# Designing a minibinder against an Acinetobacter transcriptional regulator

The surface covered by the binder was mostly helical, with a nonpolar patch of methionine, leucine and proline bordered by polar and charged side chains. It belonged to a transcriptional regulator domain protein from the Acinetobacter calcoaceticus/baumannii complex. All structures and effects described here were computed, with each predicted complex judged at its interface, and none was measured.

Target sequence: MGSLYEYFKNKEEIYDAMNHYFVSEILDMIKELTPTILELELEPVIEMIFYTFSDLLKKNNDRYLTVLRYAGELQYDKYIPKIEQALMEVIMKYMMHNPKYLKINNLPVITYICINSGIFNVARHLILPNPFISFDEMVQGLTTMIMSYINTEMAKSEDQS

Starting 90-residue binder: SERDLADLLPMAKGLASVNRTIILLAEDESEDEELDEDIEEAEDLIEELEELIDRIESADDEDDEEELEEEFEDLFDRMWDAADRILSRR

Structure prediction before any mutation:
């Protein structure tokens, strides 16, 4: 009884530590990209974030993909808010650096919706064993959706002047 | 660059909204006295911006639009610097 309990407890601790390192690498990736992101147009920014994340997964021989599938299900609520917060901060900084977007009504709300849609779709795509669409197709669809939303809101703010 | 007062108002409101968001994110994790001081400065800058927004909304034909634009640009730079300090501590 005690040794079985300790076996499962130790397994959870190992997965939690691996998730922590995985999330830390994602947060480091976002920090490292930030100076480049500030100088780009928005569409390339969106694509750069997704494909740099994809490269991070490939570089580690899918090790983090395996961890995400097991420990992510157990620890999802613990680590996803940290990624959400980091992306919110980068995008807020981006908007101040590219002030044409500041005219958009309710910009933080729009950004929150777009970031969470991106995180959810990536997490779902990585967890599913046989997704119906490729990662590239998902990224292109999300990028189109986000850019259409932003462009619509930009057009609304210009019409109200 | 050419800006008129009608474009300035939505930009000023957006700047306030973005900086409130940055402060809210930072306050959620604030246990650093220097960060708390930077947050307080950013809050003071938002109050200055709200006063400027009121002046822009109340502006008439006799108000100096160029002066309001210059005040906004100065306040924007100061708010940018404050936001950057907050975000760099994370």

The binder met the target mainly through helices 1 and 3. From helix 1, L15, V18, N19, T21 and I22 lay over target M92, M96, L102 and P108. From helix 3, F76, W80 and A83 converged on target M96, while D84 and the terminal R90 formed salt bridges with target K93 and E89, respectively. Each candidate was made from the best design so far and compared with it.

## The helices around target M96

The first candidate combined L25G and F76Y, and was predicted to be tolerated, with little net change. G25 lost the leucine's packing against target Q85 but kept the hydrogen bond to it, which needed only backbone. Y76 gained a hydrogen bond to the backbone of target M96, while giving up the phenylalanine's contacts with target P99 and L102. Gains and losses may have cancelled, and the starting design was kept.

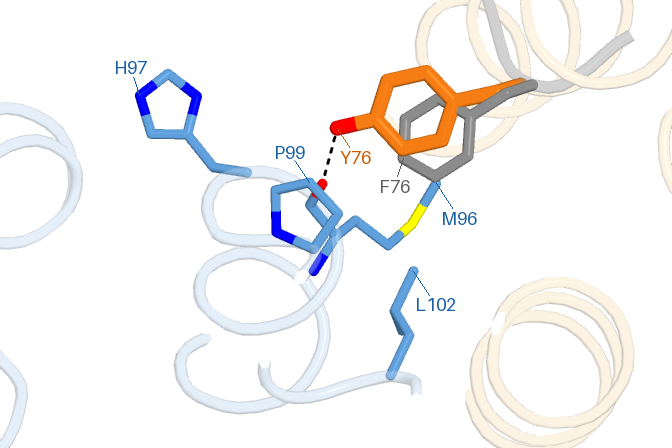
F76Y beside target M96, H97, P99 and L102, with the old side chain gray, the new one orange and target residues blue. Dashes in these pictures mark polar contacts in a single prediction; a bond that most other predictions lack is treated as absent in the text.

With D7S and L15Q, predicted affinity fell sharply. The binder could no longer be placed reliably on the target. D7 had only grazed target K103 and S161, whereas L15 had rested against target M96 and L102. A polar amide in that greasy site was the likelier cause, although the paired change could not establish this.

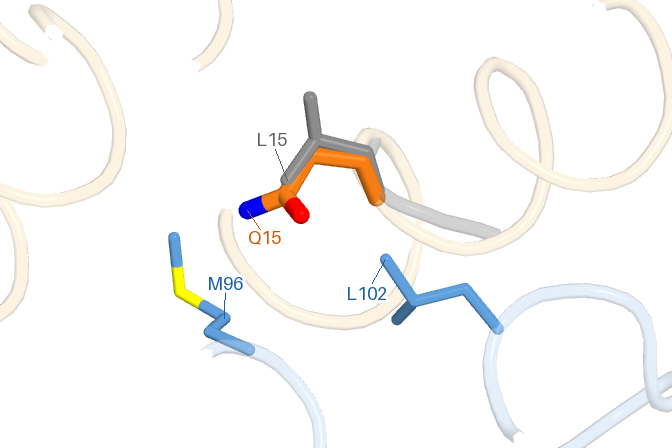
L15Q near target M96 and L102, with the variant laid onto the earlier design's pose.

I22T with A83I was predicted to be severely damaging, again leaving the binding orientation uncertain. I22 had covered target M92, and A83 had touched target M96. Threonine offered less nonpolar surface at the first site, while isoleucine may have crowded the second. Neither substitution was kept.

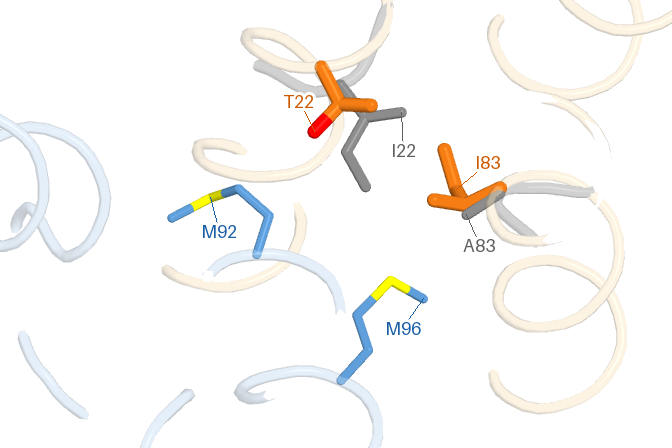
I22T and A83I by target M92 and M96, with the variant superimposed on the earlier pose.

## The rim and the aromatic residues of helix 3

The candidate carrying M11E and R90Q was predicted to bind more tightly. M11 had lain against target P99 and K103, while E11 touched target L102. Q90 gave up the arginine's salt bridge and only brushed target K31 and E89. Elsewhere, binder V18 reached target L102 and binder L25 reached target E89, but binder W80 lost contact with target K93 and binder A83 with target M96. Binder E29 also came near the like-charged target E89. These mixed changes did not clearly explain the gain. Both substitutions were carried forward.

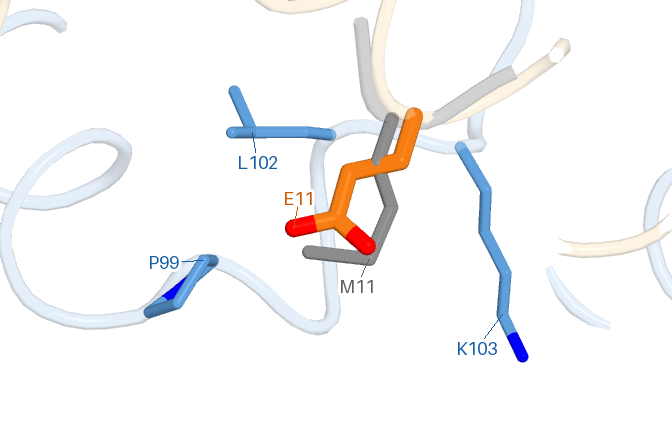
M11E with target P99, L102 and K103.

Pairing F76Y with W80V made predicted affinity rise substantially. In the best design so far, W80 had been hydrogen bonded to the backbone of target M96, and F76 had touched target P99 and L102. Now Y76 supplied the bond to that backbone and retained contact with P99. The smaller V80 nestled against target M96 and H97, and binder D84 gained a hydrogen bond to H97.

Since F76Y had brought no net gain alongside L25G, its value may have depended on context. Removing the bulky tryptophan plausibly let the tyrosine and aspartate settle against their partners. This candidate became the best design so far.

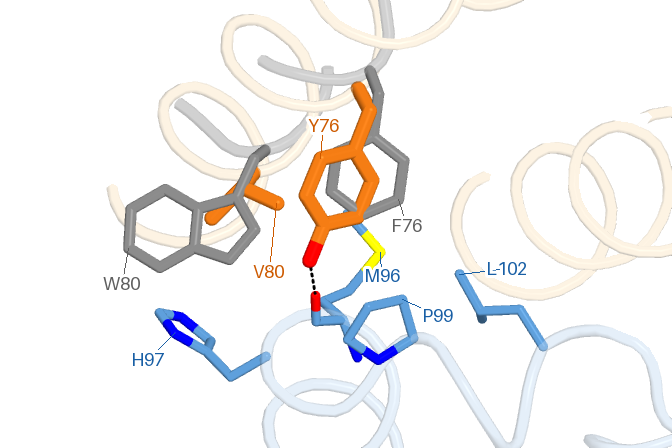
F76Y and W80V facing target M96, H97, P99 and L102.

For E11D with M79K, the predicted effect was strongly negative, and no dependable binding arrangement emerged. E11 had by now been only loosely near target P99, L102 and K103, and M79 had scarcely reached target M96. Those faint contacts explained little. A charged lysine beside the nonpolar patch, or aspartate's poorer fit in a helix, might have contributed.

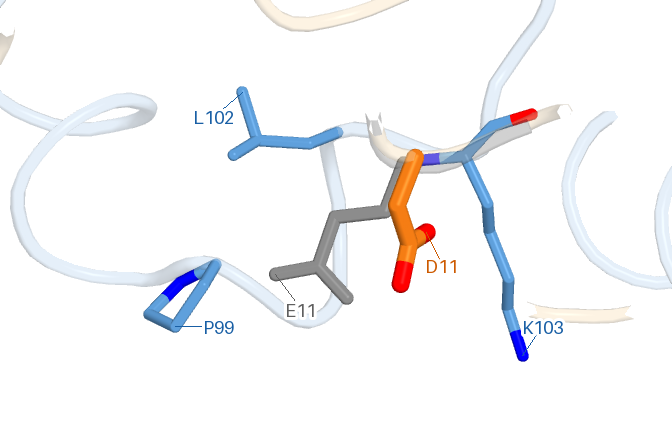
E11D near target P99, L102 and K103.

P10S and D84H together were predicted to bind much more weakly. S10 still touched target K103, as the proline had. H84, however, lost the aspartate's hydrogen bond to target H97 and merely skimmed target K93. Binder V80 also parted from H97, and binder V18 from target L102. The pattern suggested that the aspartate had helped seat helix 3, though P10S could have shared the cost.

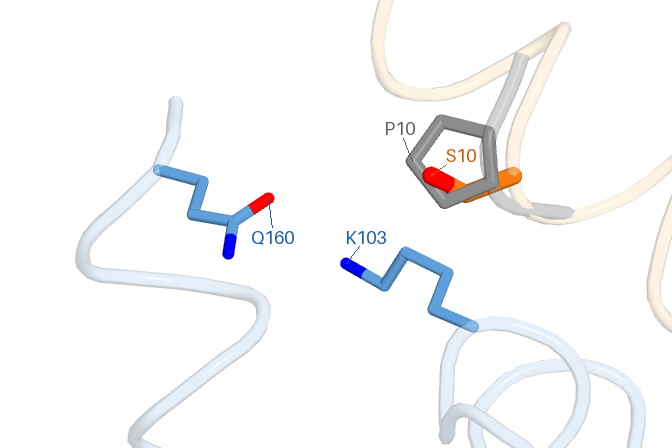
P10S shown with target K103 and Q160.

## The ends and exposed face of helix 1

E29H with A83G left predicted affinity essentially unchanged. In the loop after helix 1, H29 preserved the glutamate's packing and hydrogen bond with target Q85, and removed the like-charge encounter with target E89. G83 lost the alanine's contact with target M96. Either both changes mattered little or they offset each other, and neither was adopted.

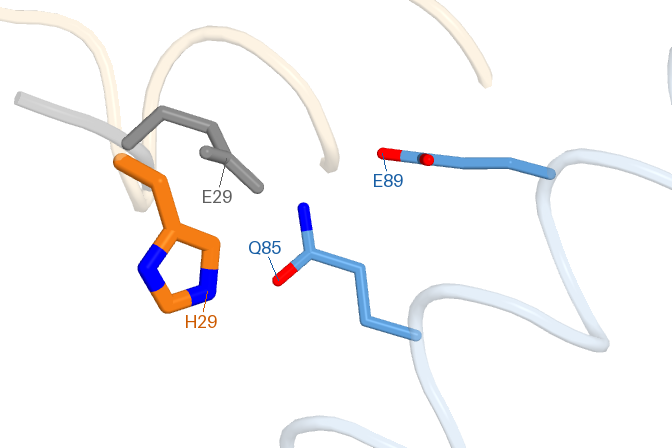
E29H next to target Q85 and E89.

The pair D7E and D28I was predicted to be tolerated, without an advantage. D7 had just reached target S161, and E7 had no consistent partner. I28 remained as marginal to target Q85 as D28 had been. Both positions appeared too peripheral to matter much, and the best design so far stayed in place.

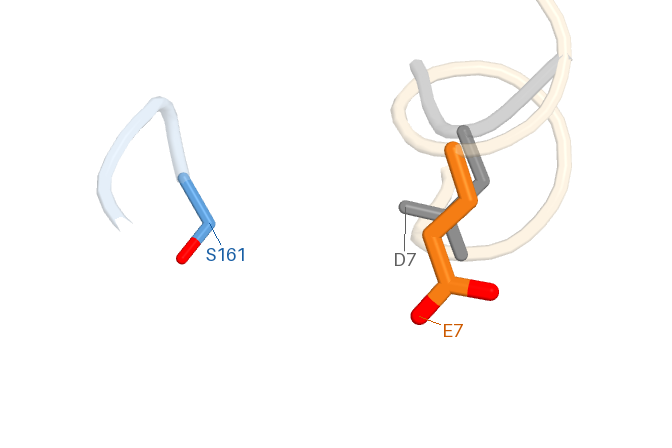
D7E and target S161.

Predicted affinity fell with S17L and T21V. L17 still met target P108, and V21 still met target M92 and P108, so the added hydrophobicity found no new partners. Binder E11 gained contact with target P99 and binder Y76 with target L102, but binder N19 left target M96, and binder V80 and D84 both lost target H97. A shift in how the binder sat may have outweighed any local benefit.

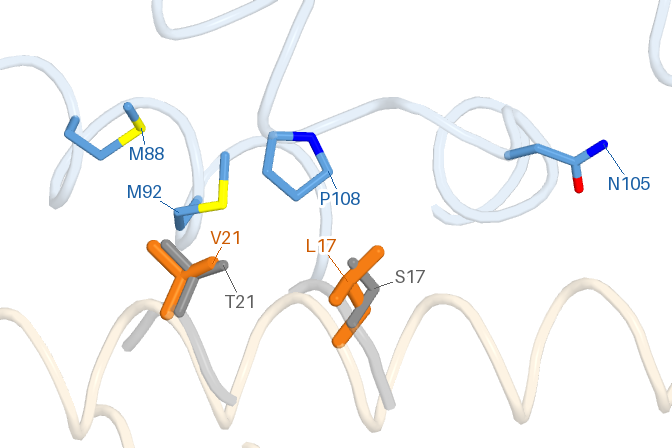
S17L and T21V among target M88, M92, N105 and P108.

## The patch around target L102 and H97

L15D combined with D84A was predicted to be highly damaging. The resulting complex was too uncertain to read contacts from. Aspartate put a charge where leucine had covered target M96 and L102, and alanine could not reproduce D84's hydrogen bond to target H97. Either loss could have been responsible.

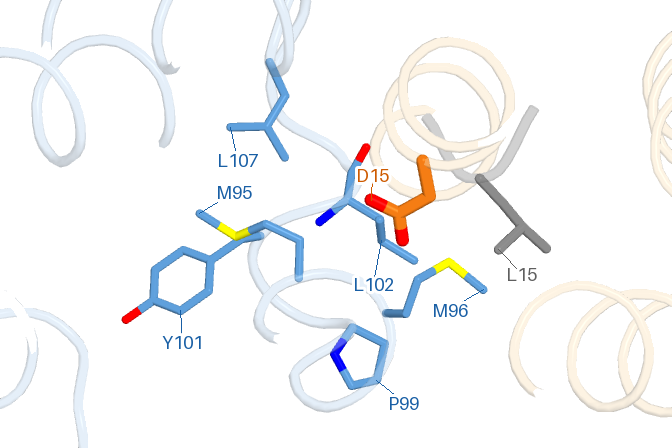
L15D overlaid on the earlier pose, with target M95, M96, P99, Y101, L102 and L107.

A candidate with L15Y and V80T was predicted to bind far more weakly. Y15 still lay against target M96 and L102, while T80 kept M96 but lost the valine's contact with target H97. Binder E29 also lost its hydrogen bond to target Q85. Every replacement of L15 had now accompanied a large predicted loss, suggesting that both leucine's shape and its nonpolar character suited the site, although each had come with another substitution.

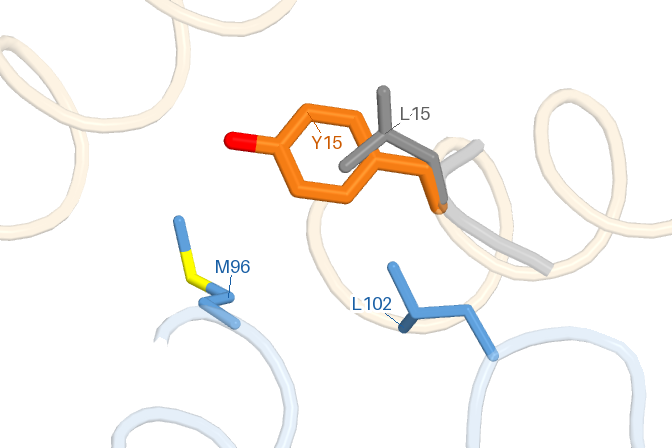
L15Y against target M96 and L102.

G14A and Y76I had a strongly negative predicted effect, leaving the binder without a well-defined position. G14 had sat at the fringe of target L102, where even a methyl group might have been awkward. Isoleucine lacked both the hydroxyl with which Y76 had bonded to the backbone of target M96 and the ring that had rested on target P99.

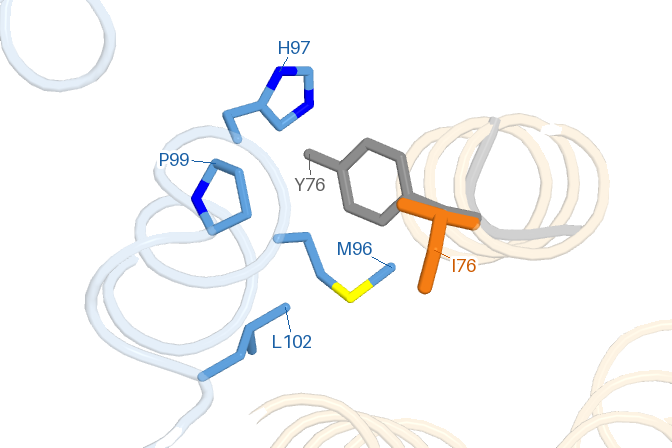
Y76I placed on the earlier pose, beside target M96, H97, P99 and L102.

## The contacts near target Q85 and P99

With N19Y and L25S, the binder was predicted to bind more weakly. Y19 touched target M96, as N19 had. S25 kept the backbone bond to target Q85 and the contact with target E89, and added hydrogen bonds to both, but lost the leucine's packing on target M88. Binder T21 picked up M88, and binder I22 reached target M96. The extra bonds may have done little more than replace bonds to water. Because L25G had been tolerated in an earlier pairing, the smaller side chain could not simply be blamed.

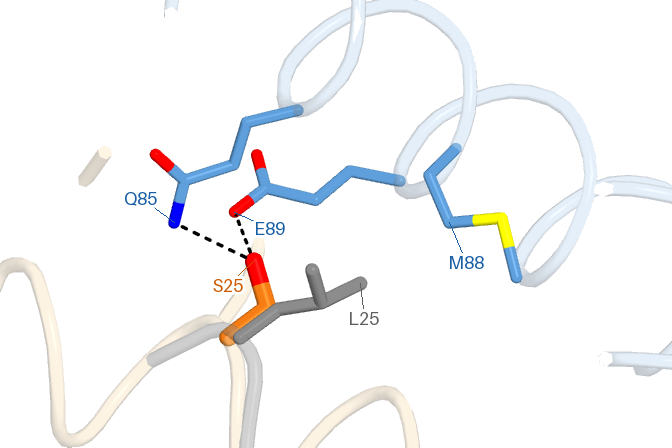
L25S with target Q85, M88 and E89.

L25I with Y76F was predicted to be damaging. I25 touched target Q85 and E89 but lost M88 and the backbone bond to Q85. F76 spread over target M96, P99 and L102, yet had no hydroxyl to bond with the M96 backbone. Binder N19, E29 and V80 also lost interactions with target M96, Q85 and H97, respectively. The result was consistent with a useful tyrosine hydroxyl, without isolating it.

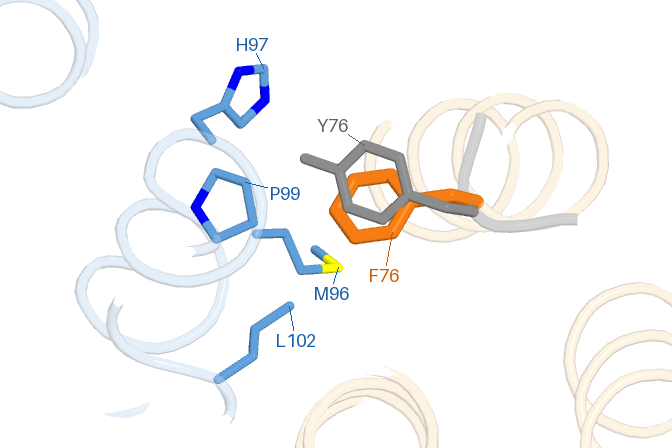
Y76F alongside target M96, H97, P99 and L102.

## What this target wants from a binder

The best design overall carried M11E, F76Y, W80V and R90Q. It had a confidently modelled interface and was predicted to bind far more tightly than the starting binder.

Final sequence: SERDLADLLPEAKGLASVNRTIILLAEDESEDEELDEDIEEAEDLIEELEELIDRIESADDEDDEEELEEEFEDLYDRMVDAADRILSRQ

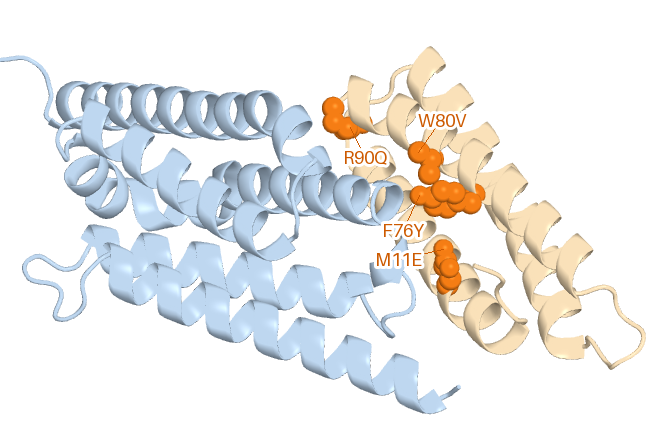
The whole final complex, with the target pale blue, the binder pale orange and side chains that differ from the start as orange spheres.

The predictions favored aliphatic cover over target M92, M96 and L102, supplied by binder L15, V18 and I22, with the small S17 and T21 beside target P108. On helix 3, they favored a combination: tyrosine at 76 to bond with the target M96 backbone, a compact valine at 80 against target M96 and H97, and aspartate at 84 to bond with H97. Binder L25 suited the edge formed by target Q85, M88 and E89. Glutamate at 11 and glutamine at 90 were favored as a pair, while binder positions 7, 28 and 29 appeared permissive.

Although substitutions were only tested in pairs, the predictions argued against polar, charged or aromatic replacements at binder position 15, and against losing the hydrogen bonding groups at 76 and 84. They also suggested caution with added bulk at 14, 17, 19 and 83, threonine at 22 or 80, and charge at 79. Overall, they favored side chains sized to let both helices sit against the methionine patch together.